# Recognizing a WG repeat-containing protein with an antibody Fv

A surface built largely from β-strands sets acidic, basic and nonpolar side chains close together. A binder must cover the nonpolar groups while compensating the polar ones for the water they lose. Here an antibody Fv faces that problem on a WG repeat-containing protein from the Terrabacteria group. All structures and binding effects below are computed predictions, plausible but untested by experiment.

Target, possibly a single domain: MVTMLFTFNEKGLIDTVYTDSRGRIVDDKIVPTPWQGRFWNYAEHSGMLVPLDGEVAWLLPDSIKPYWRGHITKIDYEFAQ

Starting Fv: VH: QVQLQQSGAELVKPGASVKLSCKASGYGALYKLIHWVKQRPGQGLEWIGEILIKYGSKNYNQIFEGKATLTVDKSSTTAYLQLSSLTSEDSAVYYCARAAGPYTGLSYWGQGTSVTVSS VL: DIVMTQSPSSLTVTAGEKVTMTCKSSQSLLDSSSGLNFLTWYQQIPGQPPKLLIYWASTRHSGVPDRFTGSGSGTDFTLTISSVQAEDLAVYYCQNNLYNVYTFGVGTKLELK

Predicted complex (target, then binder):
């Protein structure tokens, strides 16, 4: 079972997601490791607020180790009719 | 409401250690990074490091490794700064601080704790 | 490590004047992913904790008056106060927010004549 916890910024938008135990590959073994995702730079697109920037990191005992960061340059929506 | 309540002033002797506290309150405080900042009298700000209360994960400014130790008590949502082998160079105000969101700067500051190292 | 250089070290001005102060980083603060410059400005009134003014080089923090403007990119950044008021007497610090050692500049002190 994987539990994800979400936290919110002052505007009520998600700014962080955490899980206590995400599979991290260390020397060909899967080691459960605390993990965070962070989101910022919200912009309005078609009436929806979307975080344009995100980052994911391992939460190690003696470091916080980001390993991916992304930015959204274009968003297109398709709605069911 | 976000509040950072720091412990009271310390008068300590050279060679001793001191442990400063920063109690965080408000929504999600357990899951936010607490930063520590040093300011010597009449001087600028020095970033010491950061710690995440829930998990204890931390980063240090290299110049403070060996001098500063960051710890937490997650049950009381409190971050600690321990300073070892005190000298007169450690006499300063120490702030804890927190960002409102990722990479948005430090928007919440404690009132500061004065440490005076005197023989 | 990243060195943050602020100039001038102090300014003495008359109320209502426009002031400009600079911050230089020894390395670019442009985050290649976001295209944002992770440079932060703080105001510190004597005897108080610092207050956040501007983040991402040019975004004013909530409640910061319009007379404060941040600009610049890469390694060169500027804080401008369009019409200085008495409550603006403070030391202003820039800070690197891009790298894991979040270095401050030494500050620029603003005084009134």
């Amino acid at each position: 079972m994987v539990t994800m916890l979400f936290t919110f910024n002052e505007k009520g938008l998600i700014d962080t997601v955490y899980t206590d135990s995400r599979g991290r590959i260390v020397d060909d073994k899967i080691v459960p490791t605390p993990w965070q995702g962070r989101f910022w730079n919200y912009a309005e697109h078609s009436g929806m607020l979307v975080p344009l920037d995100g980052e994911v990191a391992w939460l190690l005992p003696d470091s916080i180790k980001p390993y991916w960061r992304g930015h959204i340059t274009k968003i297109d929506y398709e709605f069911a009719q | 409401q976000v509040q950072l309540q720091q412990s009271g002033a310390e008068l300590v002797k050279p060679g001793a250690s001191v442990k400063l506290s920063c109690k965080a309150s408000g929504y999600g405080a357990l899951y936010k990074l607490i930063h520590w900042v040093k300011q010597r009298p009449g001087q600028g700000l020095e970033w010491i490091g950061e710690i995440l209360i829930k998990y204890g994960s931390k980063n240090y400014n290299q110049i403070f490794e060996g001098k500063a130790t960051l710890t937490v008590d997650k049950s009381s949502t409190t971050a600690y700064l321990q300073l070892s082998s005190l000298t007169s160079e450690d006499s300063a105000v120490y702030y804890c601080a927190r960002a409102a969101g990722p990479y948005t700067g430090l928007s919440y500051w404690g009132q500061g704790t004065s440490v005076t190292v005197s023989s | 490590d990243i060195v943050m250089t602020q100039s001038p070290s102090s300014l003495t001005v008359t109320a209502g004047e426009k002031v400009t102060m600079t911050c230089k980083s020894s390395q670019s603060l442009l985050d290649s992913s976001s295209g944002l410059n992770f440079l932060t400005w703080y105001q510190q009134i004597p005897g108080q904790p610092p207050k956040l003014l501007i983040y991402w080089a040019s975004t004013r923090h909530s409640g910061v008056p319009d007379r404060f403007t941040g600009s610049g990119s890469g390694t060169d950044f500027t804080l401008t106060i369009s019409s200085v008021q008495a409550e603006d007497l403070a030391v202003y610090y820039c800070q690197n927010n891009l790298y894991n050692v979040y270095t401050f500049g030494v500050g620029t002190k603003l005084e009134l004549k």

Numbering is sequential along each chain. Each trial modifies the baseline, the best design so far.

## Heavy-chain Tyr55→Arg/Tyr103→Val

With heavy-chain Tyr55→Arg/Tyr103→Val, the modelled interaction gets weaker. Arg55 turns a hydrogen bond with target Asp20 into a salt bridge but loses target Leu59. Tyr103 hydrogen-bonds to target Arg38, Glu55 and Arg69, whereas valine keeps only a contact with target Trp40. Either lost ring could account for the decline.

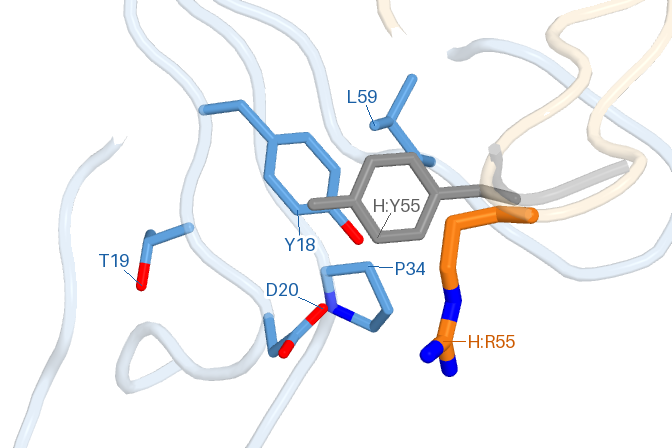
Heavy-chain Tyr55→Arg, with the old side chain gray, the new one orange, and target residues including Tyr18, Asp20 and Leu59 blue. The close-ups each come from a single predicted structure, whose polar contacts are dashed; the discussion ignores those that don't recur across predictions.

## Heavy-chain Leu52→Trp/light-chain Phe38→Val

Heavy-chain Leu52→Trp/light-chain Phe38→Val makes the modelled interaction much weaker. In the baseline, Leu52 rests against target Tyr18 and Leu59, and Phe38 against target Trp40. The variant cannot be placed reliably, so crowding at one site and a gap at the other remain conjectures.

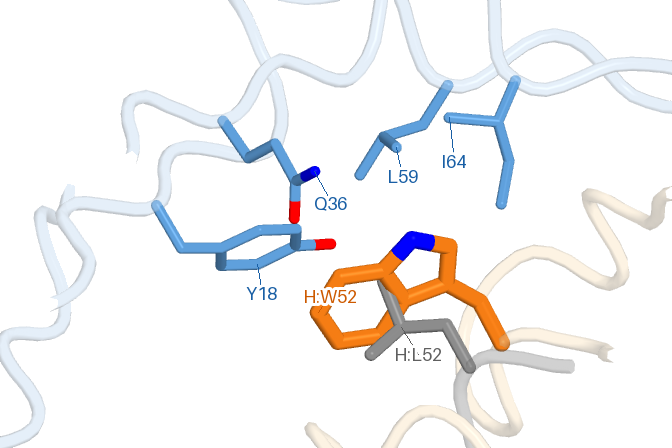
Heavy-chain Leu52→Trp with target Tyr18, Gln36, Leu59 and Ile64.

## Heavy-chain Pro102→Ser

The modelled interaction gets stronger with heavy-chain Pro102→Ser, which joins the baseline. Like proline, serine lies against target Arg38 and Trp40, but it also hydrogen-bonds to target Asp15 through both backbone and side chain. Release from proline's rigid ring, perhaps aided by these bonds, seems to outweigh heavy-chain Tyr103 losing its hold on target Arg38.

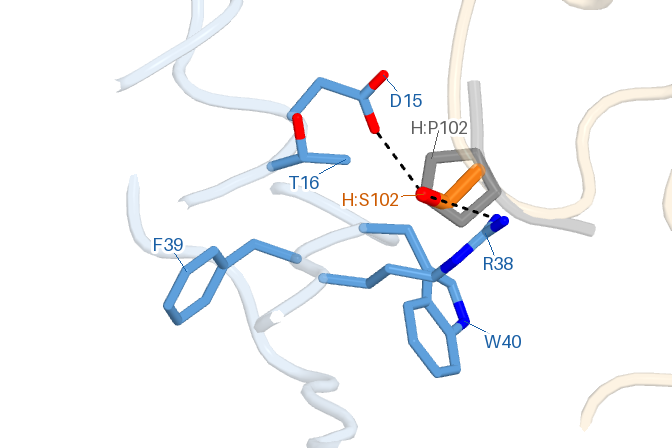
Heavy-chain Pro102→Ser with target Asp15, Arg38 and Trp40.

## Heavy-chain Tyr31→Phe/Leu52→Met

After heavy-chain Tyr31→Phe/Leu52→Met, the modelled interaction is weaker. Both new residues still meet target Tyr18, but Phe31 loses target Thr7 and Met52 loses target Leu59. Heavy-chain Lys32 also gives up its salt bridge to target Asp15, while heavy-chain Lys54 gains one to target Asp20. The cost cannot be assigned to either conservative swap alone.

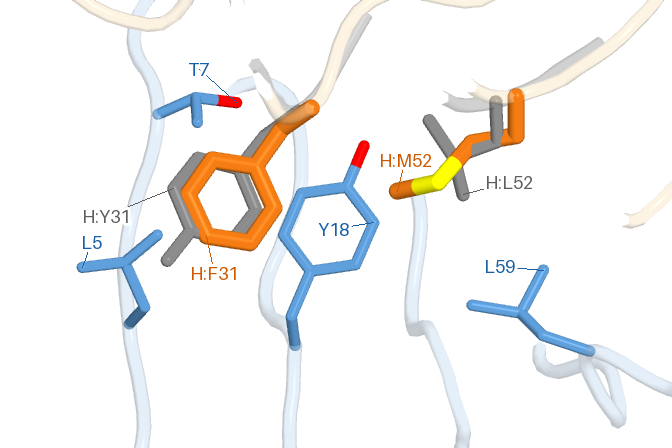
Heavy-chain Tyr31→Phe/Leu52→Met with target Leu5, Thr7, Tyr18 and Leu59.

## Heavy-chain Ser102→Glu

Heavy-chain Ser102→Glu weakens the modelled interaction. Glutamate forms a salt bridge with target Arg38, but it forfeits serine's hydrogen bonds to target Asp15 and puts a negative charge beside that carboxylate. The repulsion probably costs more than the new ion pair returns.

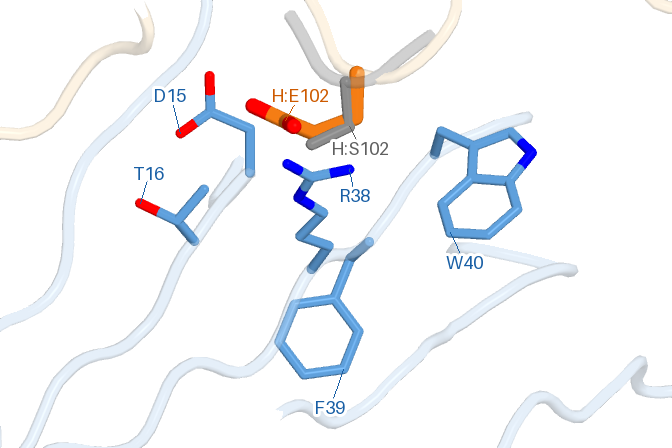
Heavy-chain Ser102→Glu with target Asp15, Thr16, Arg38 and Trp40.

## Heavy-chain Tyr103→Gly

The swap heavy-chain Tyr103→Gly gives a weaker modelled interaction. Tyrosine lies against target Trp40 and hydrogen-bonds to target Glu55 and Arg69; glycine merely grazes target Arg38. Light-chain packing against target Asp53 and Arg69 also falls away, suggesting that the ring supports neighbouring contacts as well as its own.

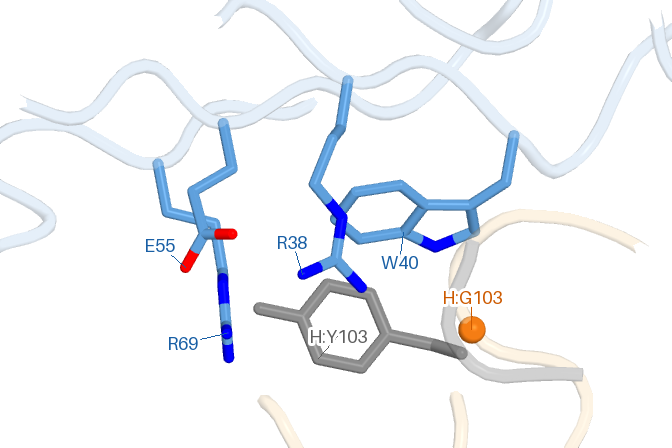
Heavy-chain Tyr103→Gly with target Arg38, Trp40, Glu55 and Arg69.

## Light-chain Leu36→Ile

Light-chain Leu36→Ile leaves the modelled interaction about the same, and the baseline keeps leucine. Either isomer touches target Asn41. Light-chain Asp31 loses its salt bridge to target Arg69 while heavy-chain Tyr103 gains packing there, changes that may offset each other.

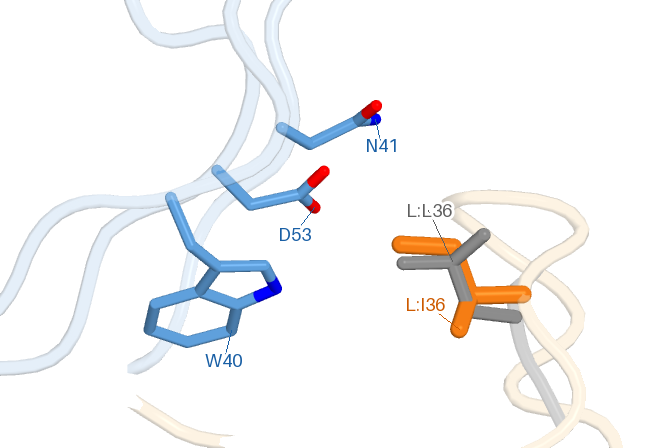
Light-chain Leu36→Ile with target Trp40, Asn41 and Asp53.

## Heavy-chain Lys32→Arg/Ser102→Ile

With heavy-chain Lys32→Arg/Ser102→Ile, the modelled interaction holds steady, and neither swap is kept. Arg32 preserves the salt bridge to target Asp15 and adds a hydrogen bond to the backbone of target Phe8. Ile102 still fits against target Arg38 and Trp40 but lacks serine's bonds to Asp15. Either arginine compensates, or those bonds are dispensable.

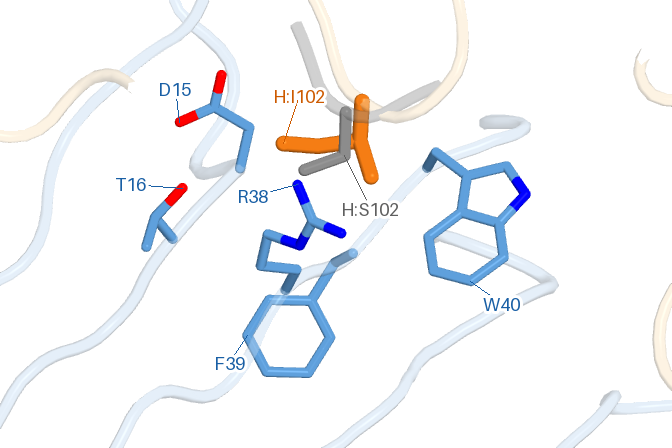
Heavy-chain Ser102→Ile with target Asp15, Arg38 and Trp40.

## Heavy-chain Lys58→Asn/Tyr108→Leu

Heavy-chain Lys58→Asn/Tyr108→Leu hardly alters the modelled interaction, so the baseline stands. Asn58 stays against target Asp62 but loses a backbone hydrogen bond to target Ser63. Leu108 lets go of target Glu10, which gains a hydrogen bond from light-chain His61, possibly cushioning the loss.

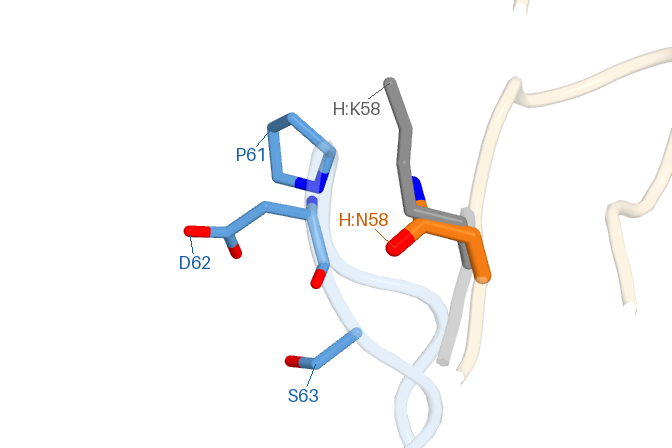
Heavy-chain Lys58→Asn with target Pro61, Asp62 and Ser63.

## Heavy-chain Leu33→Pro/Ser102→Thr

After heavy-chain Leu33→Pro/Ser102→Thr, the modelled interaction is essentially unchanged, and the pair is set aside. Threonine reproduces serine's hydrogen bonds to target Asp15 and its packing against target Arg38 and Trp40. Leu33 only brushes the target, so proline's lack of a stable contact probably sacrifices little.

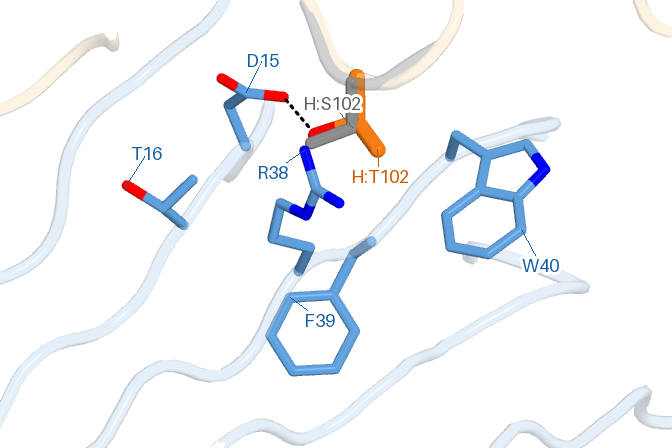
Heavy-chain Ser102→Thr with target Asp15, Arg38 and Trp40.

## Heavy-chain Ser57→Leu/Ser102→Asp

Heavy-chain Ser57→Leu/Ser102→Asp sharply weakens the modelled interaction. In the baseline, Ser57 sits against target Leu59 and Ile64 and hydrogen-bonds to the backbone of target Leu60, while Ser102 bonds to target Asp15. Leucine may be too bulky, and aspartate may repel Asp15, but no dependable bound arrangement emerges to support either idea.

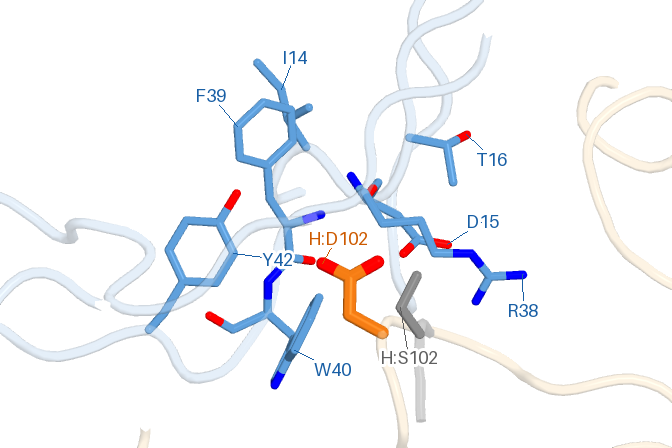
Heavy-chain Ser102→Asp, overlaid on the baseline's pose, with target Asp15, Arg38 and Trp40.

## Heavy-chain Tyr103→Ile

With heavy-chain Tyr103→Ile, the modelled interaction becomes weaker. Isoleucine contacts target Arg38 and Trp40 but cannot supply tyrosine's hydrogen bonds to target Glu55 and Arg69. Taken with the valine and glycine trials, this suggests that nonpolar bulk cannot replace a long aromatic side chain with a polar tip.

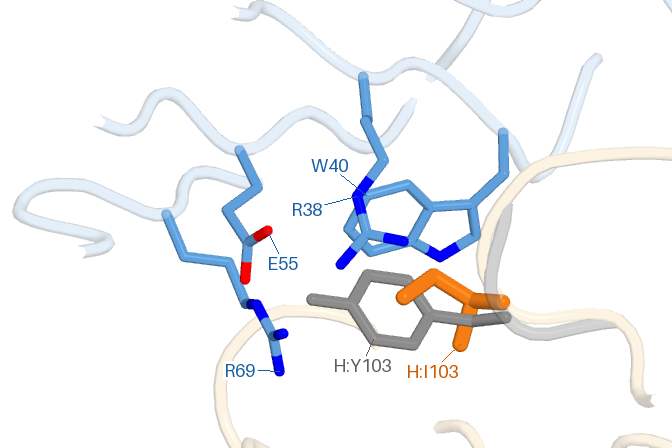
Heavy-chain Tyr103→Ile with target Arg38, Trp40, Glu55 and Arg69.

## Heavy-chain Ala100→Gly/light-chain Ser34→Gly

Heavy-chain Ala100→Gly/light-chain Ser34→Gly strengthens the modelled interaction, and both swaps enter the baseline. Where Ala100 simply touches target Glu10, Gly100 makes a backbone-to-backbone hydrogen bond, perhaps because losing the methyl group allows a closer approach. Light-chain Gly34 largely withdraws from target Asp53. This trial alone cannot separate their contributions.

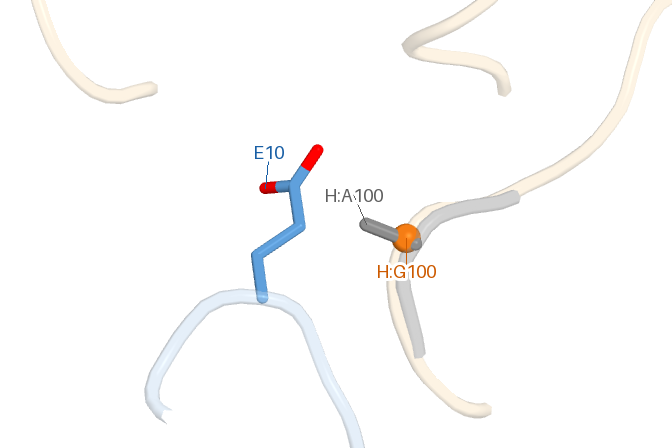
Heavy-chain Ala100→Gly with target Glu10.

## Heavy-chain Leu33→Pro/light-chain Asp31→Trp

After heavy-chain Leu33→Pro/light-chain Asp31→Trp, the modelled interaction gets stronger, and both swaps are carried forward. Asp31 forms a salt bridge with target Arg69 but sits near the like charge of target Asp53. Tryptophan instead spreads across target Asp53, Arg69, Gly70 and His71, plausibly relieving repulsion while adding contact.

Pro33 scarcely reaches the target, yet in both trials containing it, heavy-chain Tyr27 engages target Thr7 and Phe8, so proline may help by reshaping its loop. The gain comes despite heavy-chain Gly100 losing its bond to target Glu10.

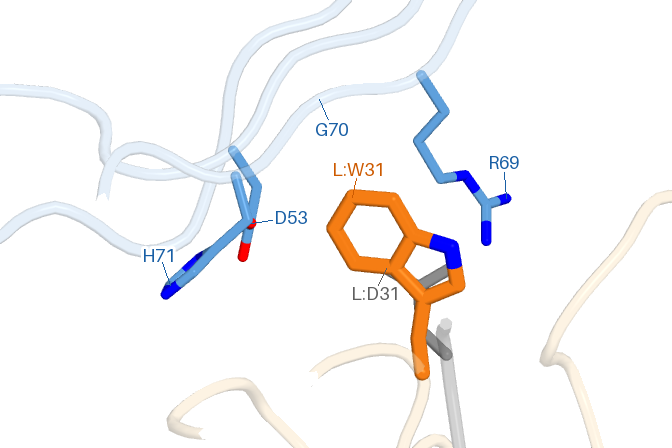
Light-chain Asp31→Trp with target Asp53, Arg69, Gly70 and His71.

## Light-chain Gly34→Ser

The reversion light-chain Gly34→Ser leaves the modelled interaction about level, and glycine stays. Serine settles against target His71, which glycine only skims, without evident benefit. This points to heavy-chain Gly100 as the source of the earlier paired gain, although the surroundings have since changed.

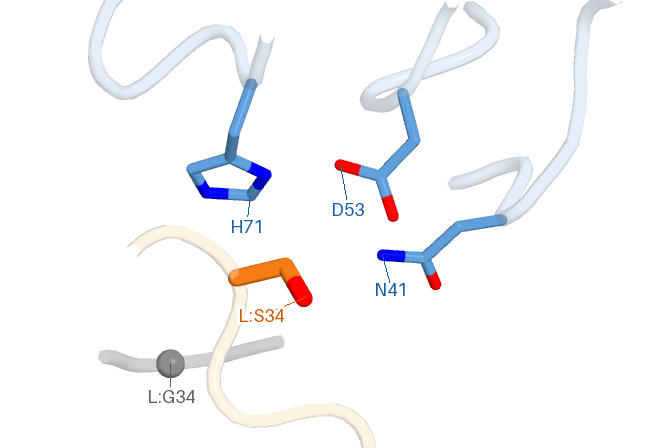
Light-chain Gly34→Ser with target Asn41, Asp53 and His71.

## The resulting design

The best design combines heavy-chain Leu33→Pro/Ala100→Gly/Pro102→Ser with light-chain Asp31→Trp/Ser34→Gly. Its modelled interaction is much stronger than that of the starting Fv, and its interface is predicted with confidence.

Final Fv: VH: QVQLQQSGAELVKPGASVKLSCKASGYGALYKPIHWVKQRPGQGLEWIGEILIKYGSKNYNQIFEGKATLTVDKSSTTAYLQLSSLTSEDSAVYYCARAGGSYTGLSYWGQGTSVTVSS VL: DIVMTQSPSSLTVTAGEKVTMTCKSSQSLLWSSGGLNFLTWYQQIPGQPPKLLIYWASTRHSGVPDRFTGSGSGTDFTLTISSVQAEDLAVYYCQNNLYNVYTFGVGTKLELK

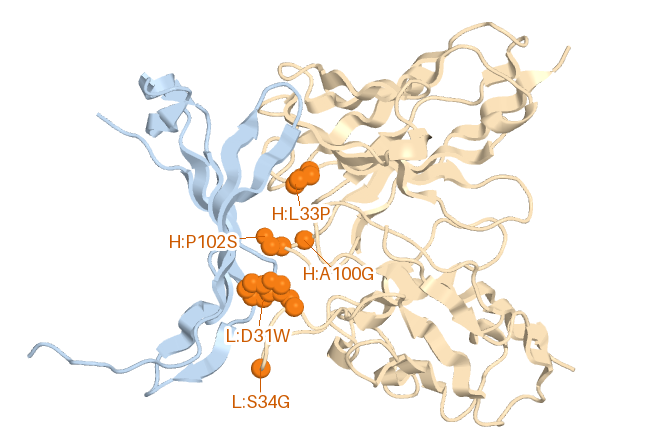
The final complex, with the target pale blue, the binder pale orange, and side chains that differ from the start as orange spheres.

## What this target wants from a binder

At the centre of the site, the predictions favor tyrosine at heavy-chain 103, covering target Trp40 and hydrogen-bonding to target Glu55 and Arg69. At heavy-chain 102 they favor serine facing target Asp15, with threonine and isoleucine tolerated alongside other swaps. Paired trials support glycine at heavy-chain 100, and a broad aromatic ring at light-chain 31 together with proline at heavy-chain 33.

Heavy-chain Tyr31, Leu52, Tyr55 and Ser57 cover the patch around target Tyr18 and Leu59, and light-chain Phe38 meets target Trp40. These appear worth keeping, though each is tested only in a pair. Light-chain 34 and 36 and heavy-chain 58 and 108 seem more forgiving.

The predictions disfavor small or aliphatic residues at heavy-chain 103, and proline or an acid at heavy-chain 102, where a charge that reaches target Arg38 must also contend with target Asp15.